Editing a minibinder against a Shewanella TraR/DksA family regulator

The starting design is a 70-residue helical minibinder that rests its first and second helices against a TraR/DksA family transcriptional regulator from Shewanella. All structures and binding changes here are computed, and none is confirmed by measurement.

Target sequence: MAINTSAELSDEQLAFLQKLLNDELRKVNGNIDQLEAQTEATSKCSHLDAVDLASQIAAQRAAHSVLESQRQQLSEIERAMARLKVGTYGLCEQTGEPIGFERLAVLPWARHTVT

Starting binder: QSLEGLSKEEIISKIFKLYLEAAKKHSGSEIAEIFFEAFKEFARVAHEGQEERFKKIAQKMLSFLEEKSQ

Computed backbone of the complex, before any changes:
């Protein structure tokens, strides 16, 4: 019935959460692809004066910051998916207690309880 | 009302159970995917923490699932 009973999640709850994770993985990968294309296009712009260069540098730094954030989110999603495969998904990484379906339904890559 | 006196967690659990029944009844159809997307939106709204909006959306979700589960 429930393969991951220590996390207090039914098979149906796990299937739902896995679908959520797959959906989010697709979105984040698409965001990364889009950001990488934007960064490439910006880096091909020629420099005409110091003000244009400063603006271009600021834009690239902002884009890299967002890209790093998306890559960190990708890492969190992949970690959660790996935990599904080994049977530890849904357990707080710090305490070992169940995170709970209510929290996971909102944030399926959560690693800790809300305390 | 059927949601009165229930905690946020109890309301989410109740709606998920009804979602499962509706999705199972329409397994393999576009209706089941509509239920999935509806529950996902409901869960997202639940994250925002606005009590009045959450209760309105929960009631709409309950009505939607009851209508389609026939």
């Amino acid at each position: 019935m429930a393969i991951n009973t220590s996390a207090e999640l039914s098979d149906e709850q796990l299937a739902f959460l896995q679908k959520l994770l797959n959906d989010e993985l697709r979105k984040v990968n698409g965001n990364i692809d889009q950001l990488e294309a934007q960064t490439e296009a910006t880096s091909k712009c020629s420099h005409l004066d110091a003000v244009d260069l400063a603006s271009q540098i600021a834009a690239q730094r902002a884009a890299h910051s967002v890209l790093e954030s998306q890559r960190q989110q990708l890492s969190e999603i992949e970690r959660a998916m790996a935990r599904l495969k080994v049977g530890t998904y849904g357990l707080c990484e710090q305490t070992g207690e169940p995170i709970g379906f209510e929290r996971l339904a909102v944030l399926p890559w959560a690693r800790h309880t809300v305390t | 009302q059927s949601l009165e006196g229930l905690s946020k967690e109890e309301i989410i659990s109740k709606i998920f159970k009804l979602y499962l029944e509706a999705a199972k009844k329409h397994s393999g159809s576009e209706i089941a995917e509509i239920f999935f997307e509806a529950f996902k939106e409901f869960a997202r709204v639940a994250h925002e923490g606005q009590e009045e909006r959450f209760k309105k959306i929960a009631q709409k979700m309950l009505s939607f699932l009851e209508e389609k589960s026939q």

Binder F16, Y19, F36 and F39 gather around the target's own F16. Nearby, binder E33 and K40 form salt bridges with target K19 and D23, while binder E9, I12, A43 and H47 meet the stretch from target E102 to V106. Each round edits the binder and is compared with the template, the best design so far.

Round 1. True or false: I12F, E33I and F36I together weaken binding.

Prediction: True, and the binder has no reliable pose. In the template, I12 lies against target E102, E33 pairs with target K19, and F36 covers target F16 and K19. Isoleucine supplies neither the charge nor the broad ring, but no single edit can be blamed. The template stays.

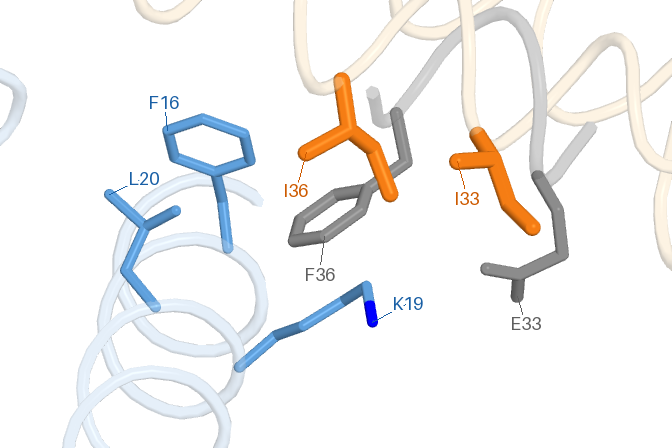
F36I and E33I beside target F16, K19 and L20, with old side chains gray, new ones orange and target residues blue. Dashes in these pictures mark polar contacts in a single prediction; the text counts only contacts that most of the models share.

Round 2. Is the binder improved by L20Y, E33Y and K40N?

Prediction: It appears not; binding worsens and placement becomes uncertain. The edits put a bulky ring where binder L20 touches target E12 and remove the charges that pair with target K19 and D23. Either could be costly, and none is kept.

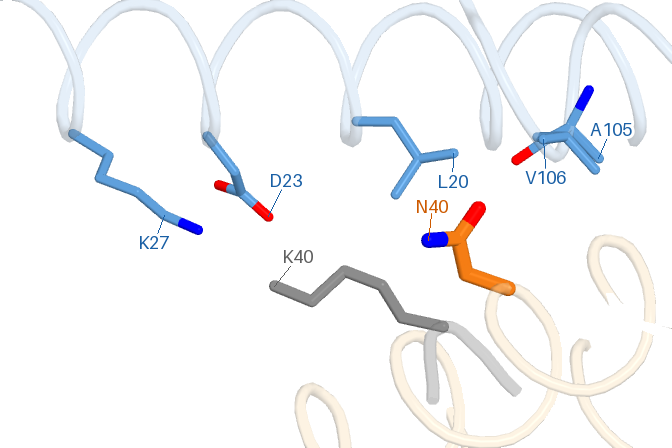
K40N near target L20, D23 and K27.

Round 3. Assume E9D and K40I are introduced. Does binding drop?

Prediction: Yes, it drops, leaving no trustworthy pose. Aspartate keeps a negative charge at a position beside target E102. Isoleucine could preserve K40's hydrophobic contact with target L20, but not its salt bridge to target D23. Both edits are discarded.

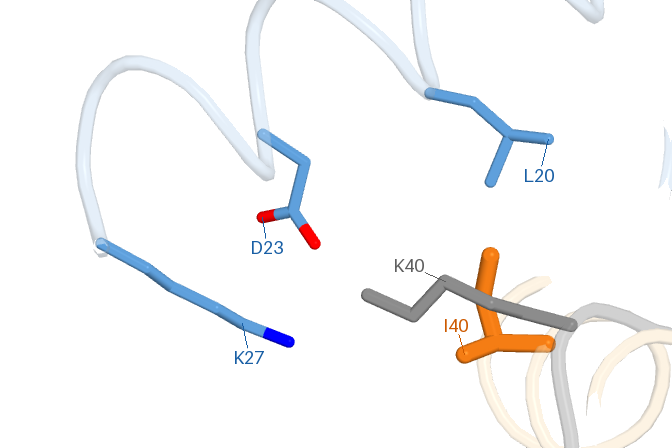
K40I overlaid on the template's pose, with target L20, D23 and K27.

Round 4. How would you describe the impact of E33R, F36Q and F39Y on binding?

Prediction: Negative, most likely, with no settled binding position. Arginine brings a like charge toward target K19 in place of a salt bridge. The other edits make two side chains around target F16 more polar, which may suit that ring poorly. The template stands.

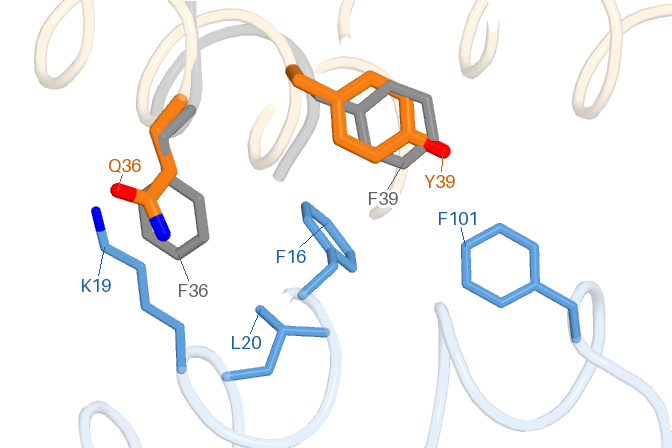
F39Y and F36Q overlaid on the template's pose, with target F16, K19, L20 and F101.

Round 5. Where does the Y19L variant land relative to the template?

Prediction: Below it, without a dependable pose. Binder Y19 sits against target F16. Leucine is hydrophobic but shorter and not flat, so this lone edit suggests that tyrosine's shape or reach matters. Y19 stays.

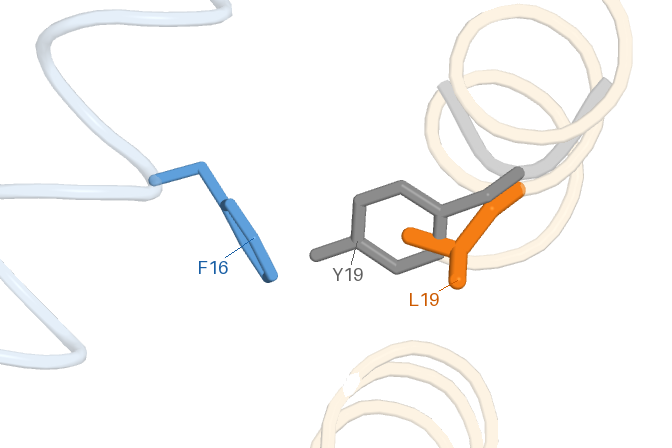
Y19L next to target F16.

Round 6. What do F16V, Y19F and F36E do to binding?

Prediction: Decline. The model cannot place this variant with confidence. Binder F16 spans target E12, Q13, F16 and F101, a reach valine probably lacks. Y19F removes only a hydroxyl, while F36E brings a charge toward target F16. Their effects cannot be separated, and all are dropped.

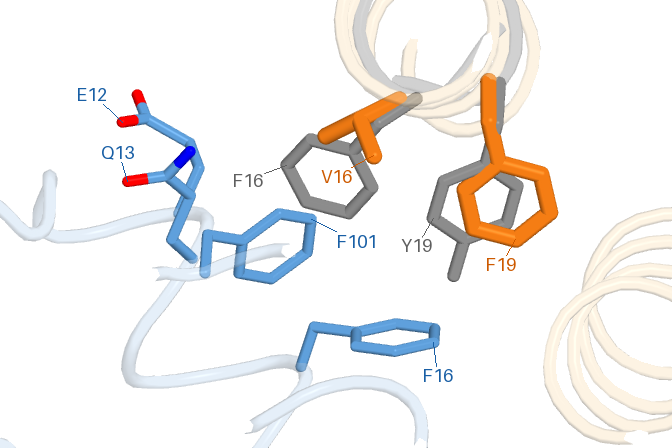
F16V and Y19F overlaid on the template's pose, with target E12, Q13, F16 and F101.

Round 7. True or false: E9L, I12Y and F39L make a weaker binder.

Prediction: True, and its pose is unresolved. E9L removes a like charge near target E102, which might help alone. However, I12Y adds bulk beside that same glutamate, and F39L takes a ring away from target F16. The template is unchanged.

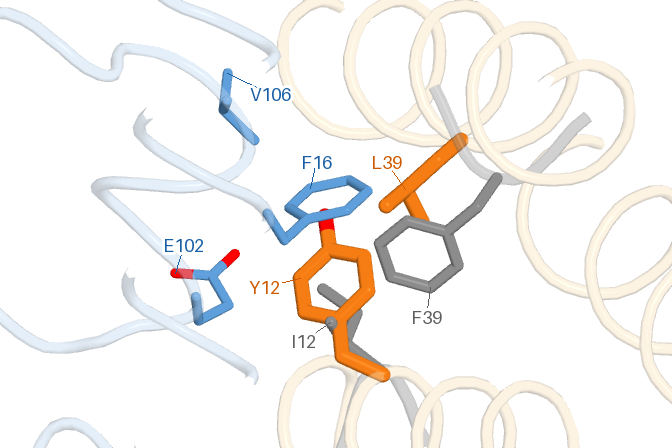
F39L and I12Y overlaid on the template's pose, with target F16, E102 and V106.

Round 8. Is the binder improved by E9F and L20A?

Prediction: It appears not; binding worsens and no clear pose emerges. Phenylalanine offers target E102 no polar partner, and alanine may be too short to keep binder L20's contact with target E12. Neither goes forward.

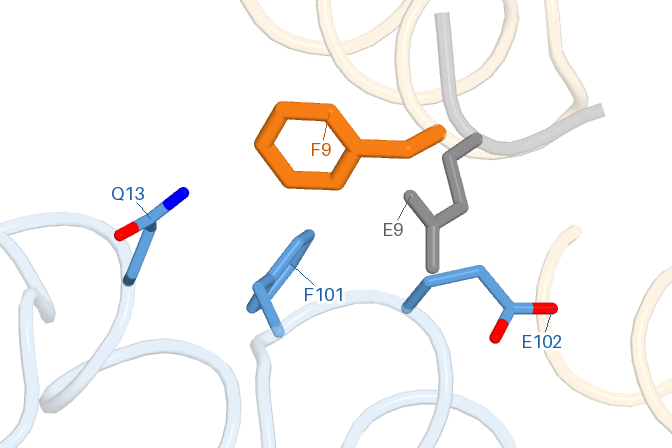
E9F overlaid on the template's pose, with target Q13, F101 and E102.

Round 9. Assume I12Y and F16Y are introduced. Does binding drop?

Prediction: Yes, and the interface becomes uncertain. Tyrosine is bulkier than the isoleucine against target E102. At binder position 16, an added hydroxyl would need room and a partner near target Q13, F16 and F101. The template stays.

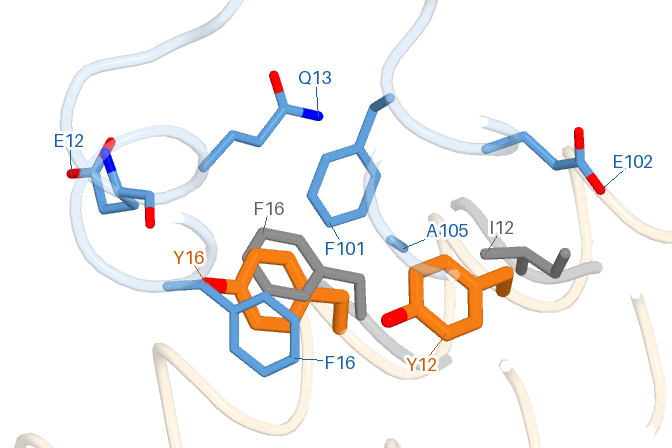
F16Y and I12Y overlaid on the template's pose, with target E12, Q13, F16, F101 and E102.

Round 10. How would you describe the impact of L20V on binding?

Prediction: Strongly positive, most likely. Binder V20 touches target E12 just as leucine does, so the contacts do not explain the large gain. The compact, branched side chain may simply fit better. This variant becomes the template.

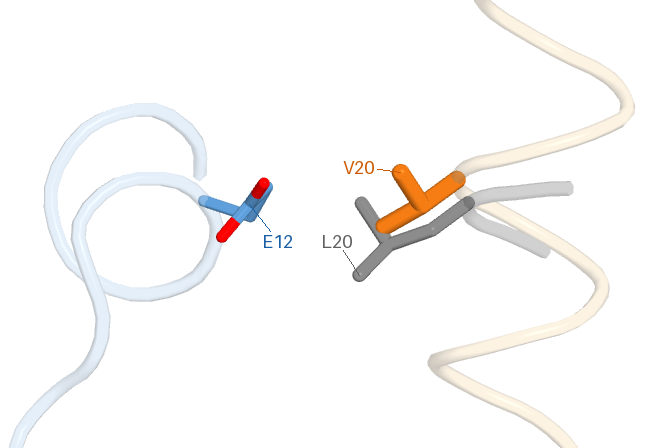
L20V beside target E12.

Round 11. Where does the variant with E9S and E66L land relative to the template?

Prediction: Above it. Serine replaces a like charge near target E102 with a hydrogen bond to it. Position 66, on the binder's third helix, has no lasting target contact before or after. S9 is the more plausible cause, though it is not tested alone. Both edits carry forward.

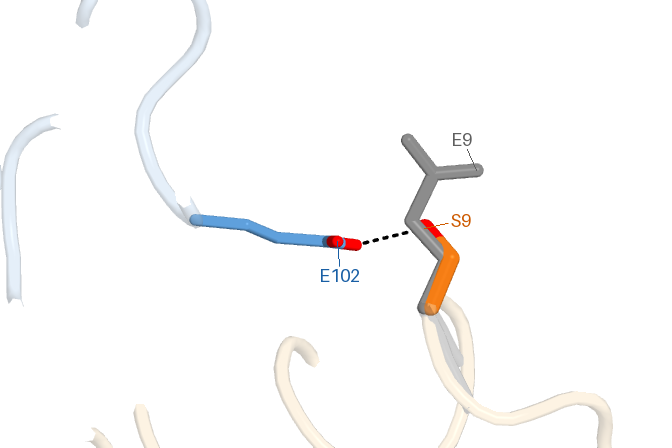
E9S beside target E102.

Round 12. What is the binding consequence of K56R?

Prediction: Negligible. The edit keeps a positive charge on the third helix, and neither side chain consistently reaches the target. The template retains K56.

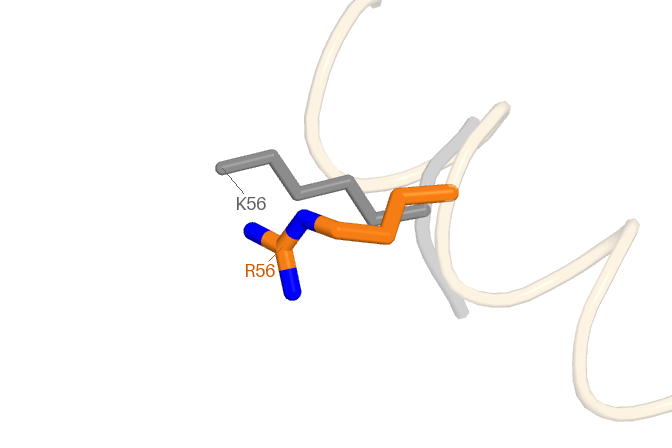
K56R, with no target residue near enough to draw.

Round 13. True or false: F64K makes a weaker binder.

Prediction: False; binding barely shifts. Trading a ring for a charge is chemically drastic, but this third-helix position holds no stable contact with the target either way. F64 stays.

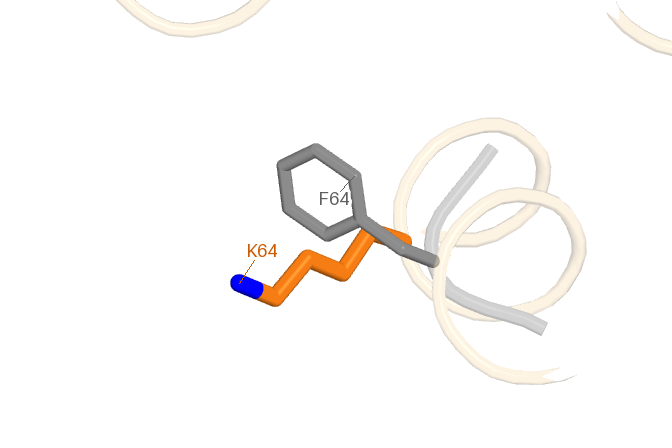
F64K, with no target residue within drawing range.

Round 14. Is the binder improved by F16K, F36W and K40M?

Prediction: It appears not; binding worsens sharply and the pose is no longer credible. Lysine replaces the binder ring against target F16 and F101, where a charge is probably unwelcome. Tryptophan enlarges the ring lying on target F16, K19 and L20, and methionine removes the charge at a position touching target L20. All are rejected.

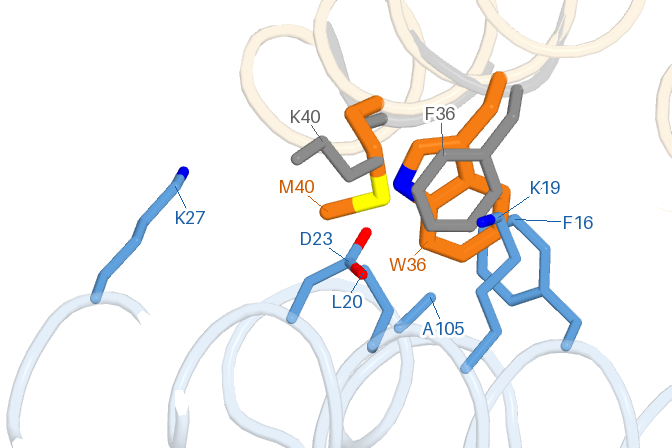
F36W and K40M overlaid on the template's pose, with target F16, K19, L20, D23 and K27.

Round 15. Assume S9H, I12K and H47Y are introduced. Does binding drop?

Prediction: No, it rises. H9 gives up serine's hydrogen bond and only grazes target E102, but K12 keeps isoleucine's contact with that residue and adds a salt bridge. Y47 extends histidine's contact with target V106 to E102 and R103, and binder F36 now also touches target D23. The charge pair and wider coverage plausibly share the credit. This is the new template.

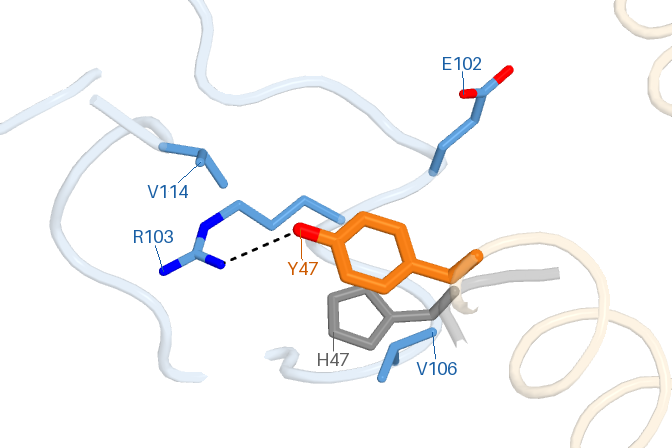
H47Y with target E102, R103, V106 and V114.

Round 16. How would you describe the impact of R53K on binding?

Prediction: Negligible, most likely. One positive side chain replaces another on the third helix, and neither engages the target steadily. R53 is retained.

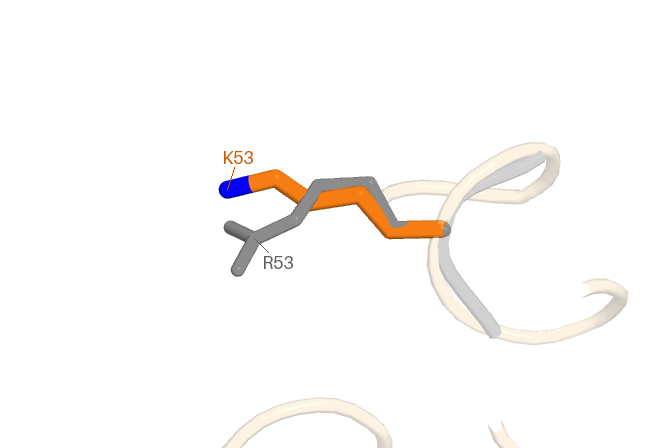
R53K, with no target residue close enough to show.

Round 17. Where does the variant with Y19K, F39Y and K40R land relative to the template?

Prediction: Far below it, with no convincing pose. Y19K trades a ring on target F16 for a charge, and F39Y adds a hydroxyl where the binder meets target F16 and F101. Arginine could still pair with target D23, but is bulkier than K40. The cause is not isolated, and the template stays.

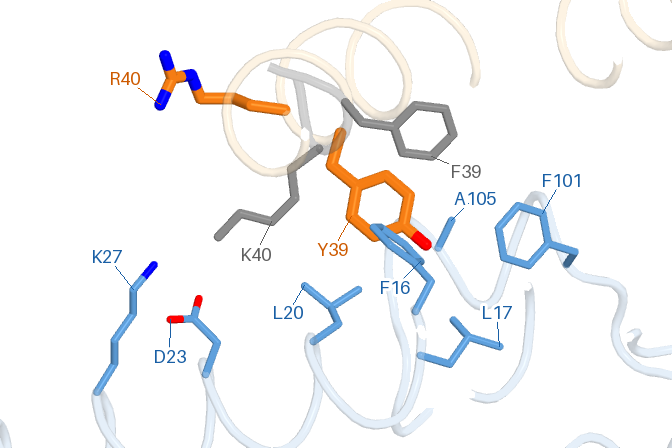
K40R and F39Y overlaid on the template's pose, with target F16, L20, D23, K27 and F101.

The best design comes from round 15 and differs from the start by E9H, I12K, L20V, H47Y and E66L. It is predicted to bind far better than the start, through a confidently modelled interface.

Final binder: QSLEGLSKHEIKSKIFKLYVEAAKKHSGSEIAEIFFEAFKEFARVAYEGQEERFKKIAQKMLSFLLEKSQ

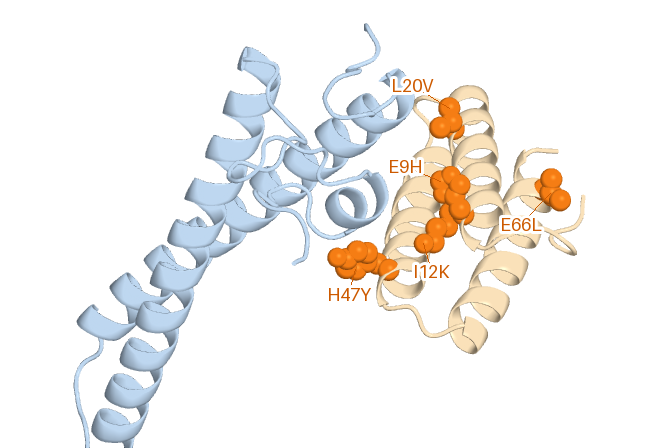
The final complex, with the target pale blue, the binder pale orange and side chains that differ from the start as orange spheres.

The predictions favor an aromatic cluster of binder F16, Y19, F36 and F39 around target F16, with binder F16 and F39 also reaching target F101. They favor keeping binder E33 opposite target K19 and binder K40 opposite target D23. Every variant altering these positions fares worse, although only Y19L is tested alone. At binder position 20, compact valine is clearly preferred to leucine, while tyrosine and alanine appear only in poorer combinations.

Near target E102, the predictions favor a polar, non-acidic residue at binder position 9, lysine at 12, and tyrosine at 47 to reach across to target R103 and V106. These preferences come from combined edits and are less certain individually. The predictions argue against shrinking the central rings or making them more polar, against an aromatic residue at binder position 12, and against expecting much from lone edits on the third helix.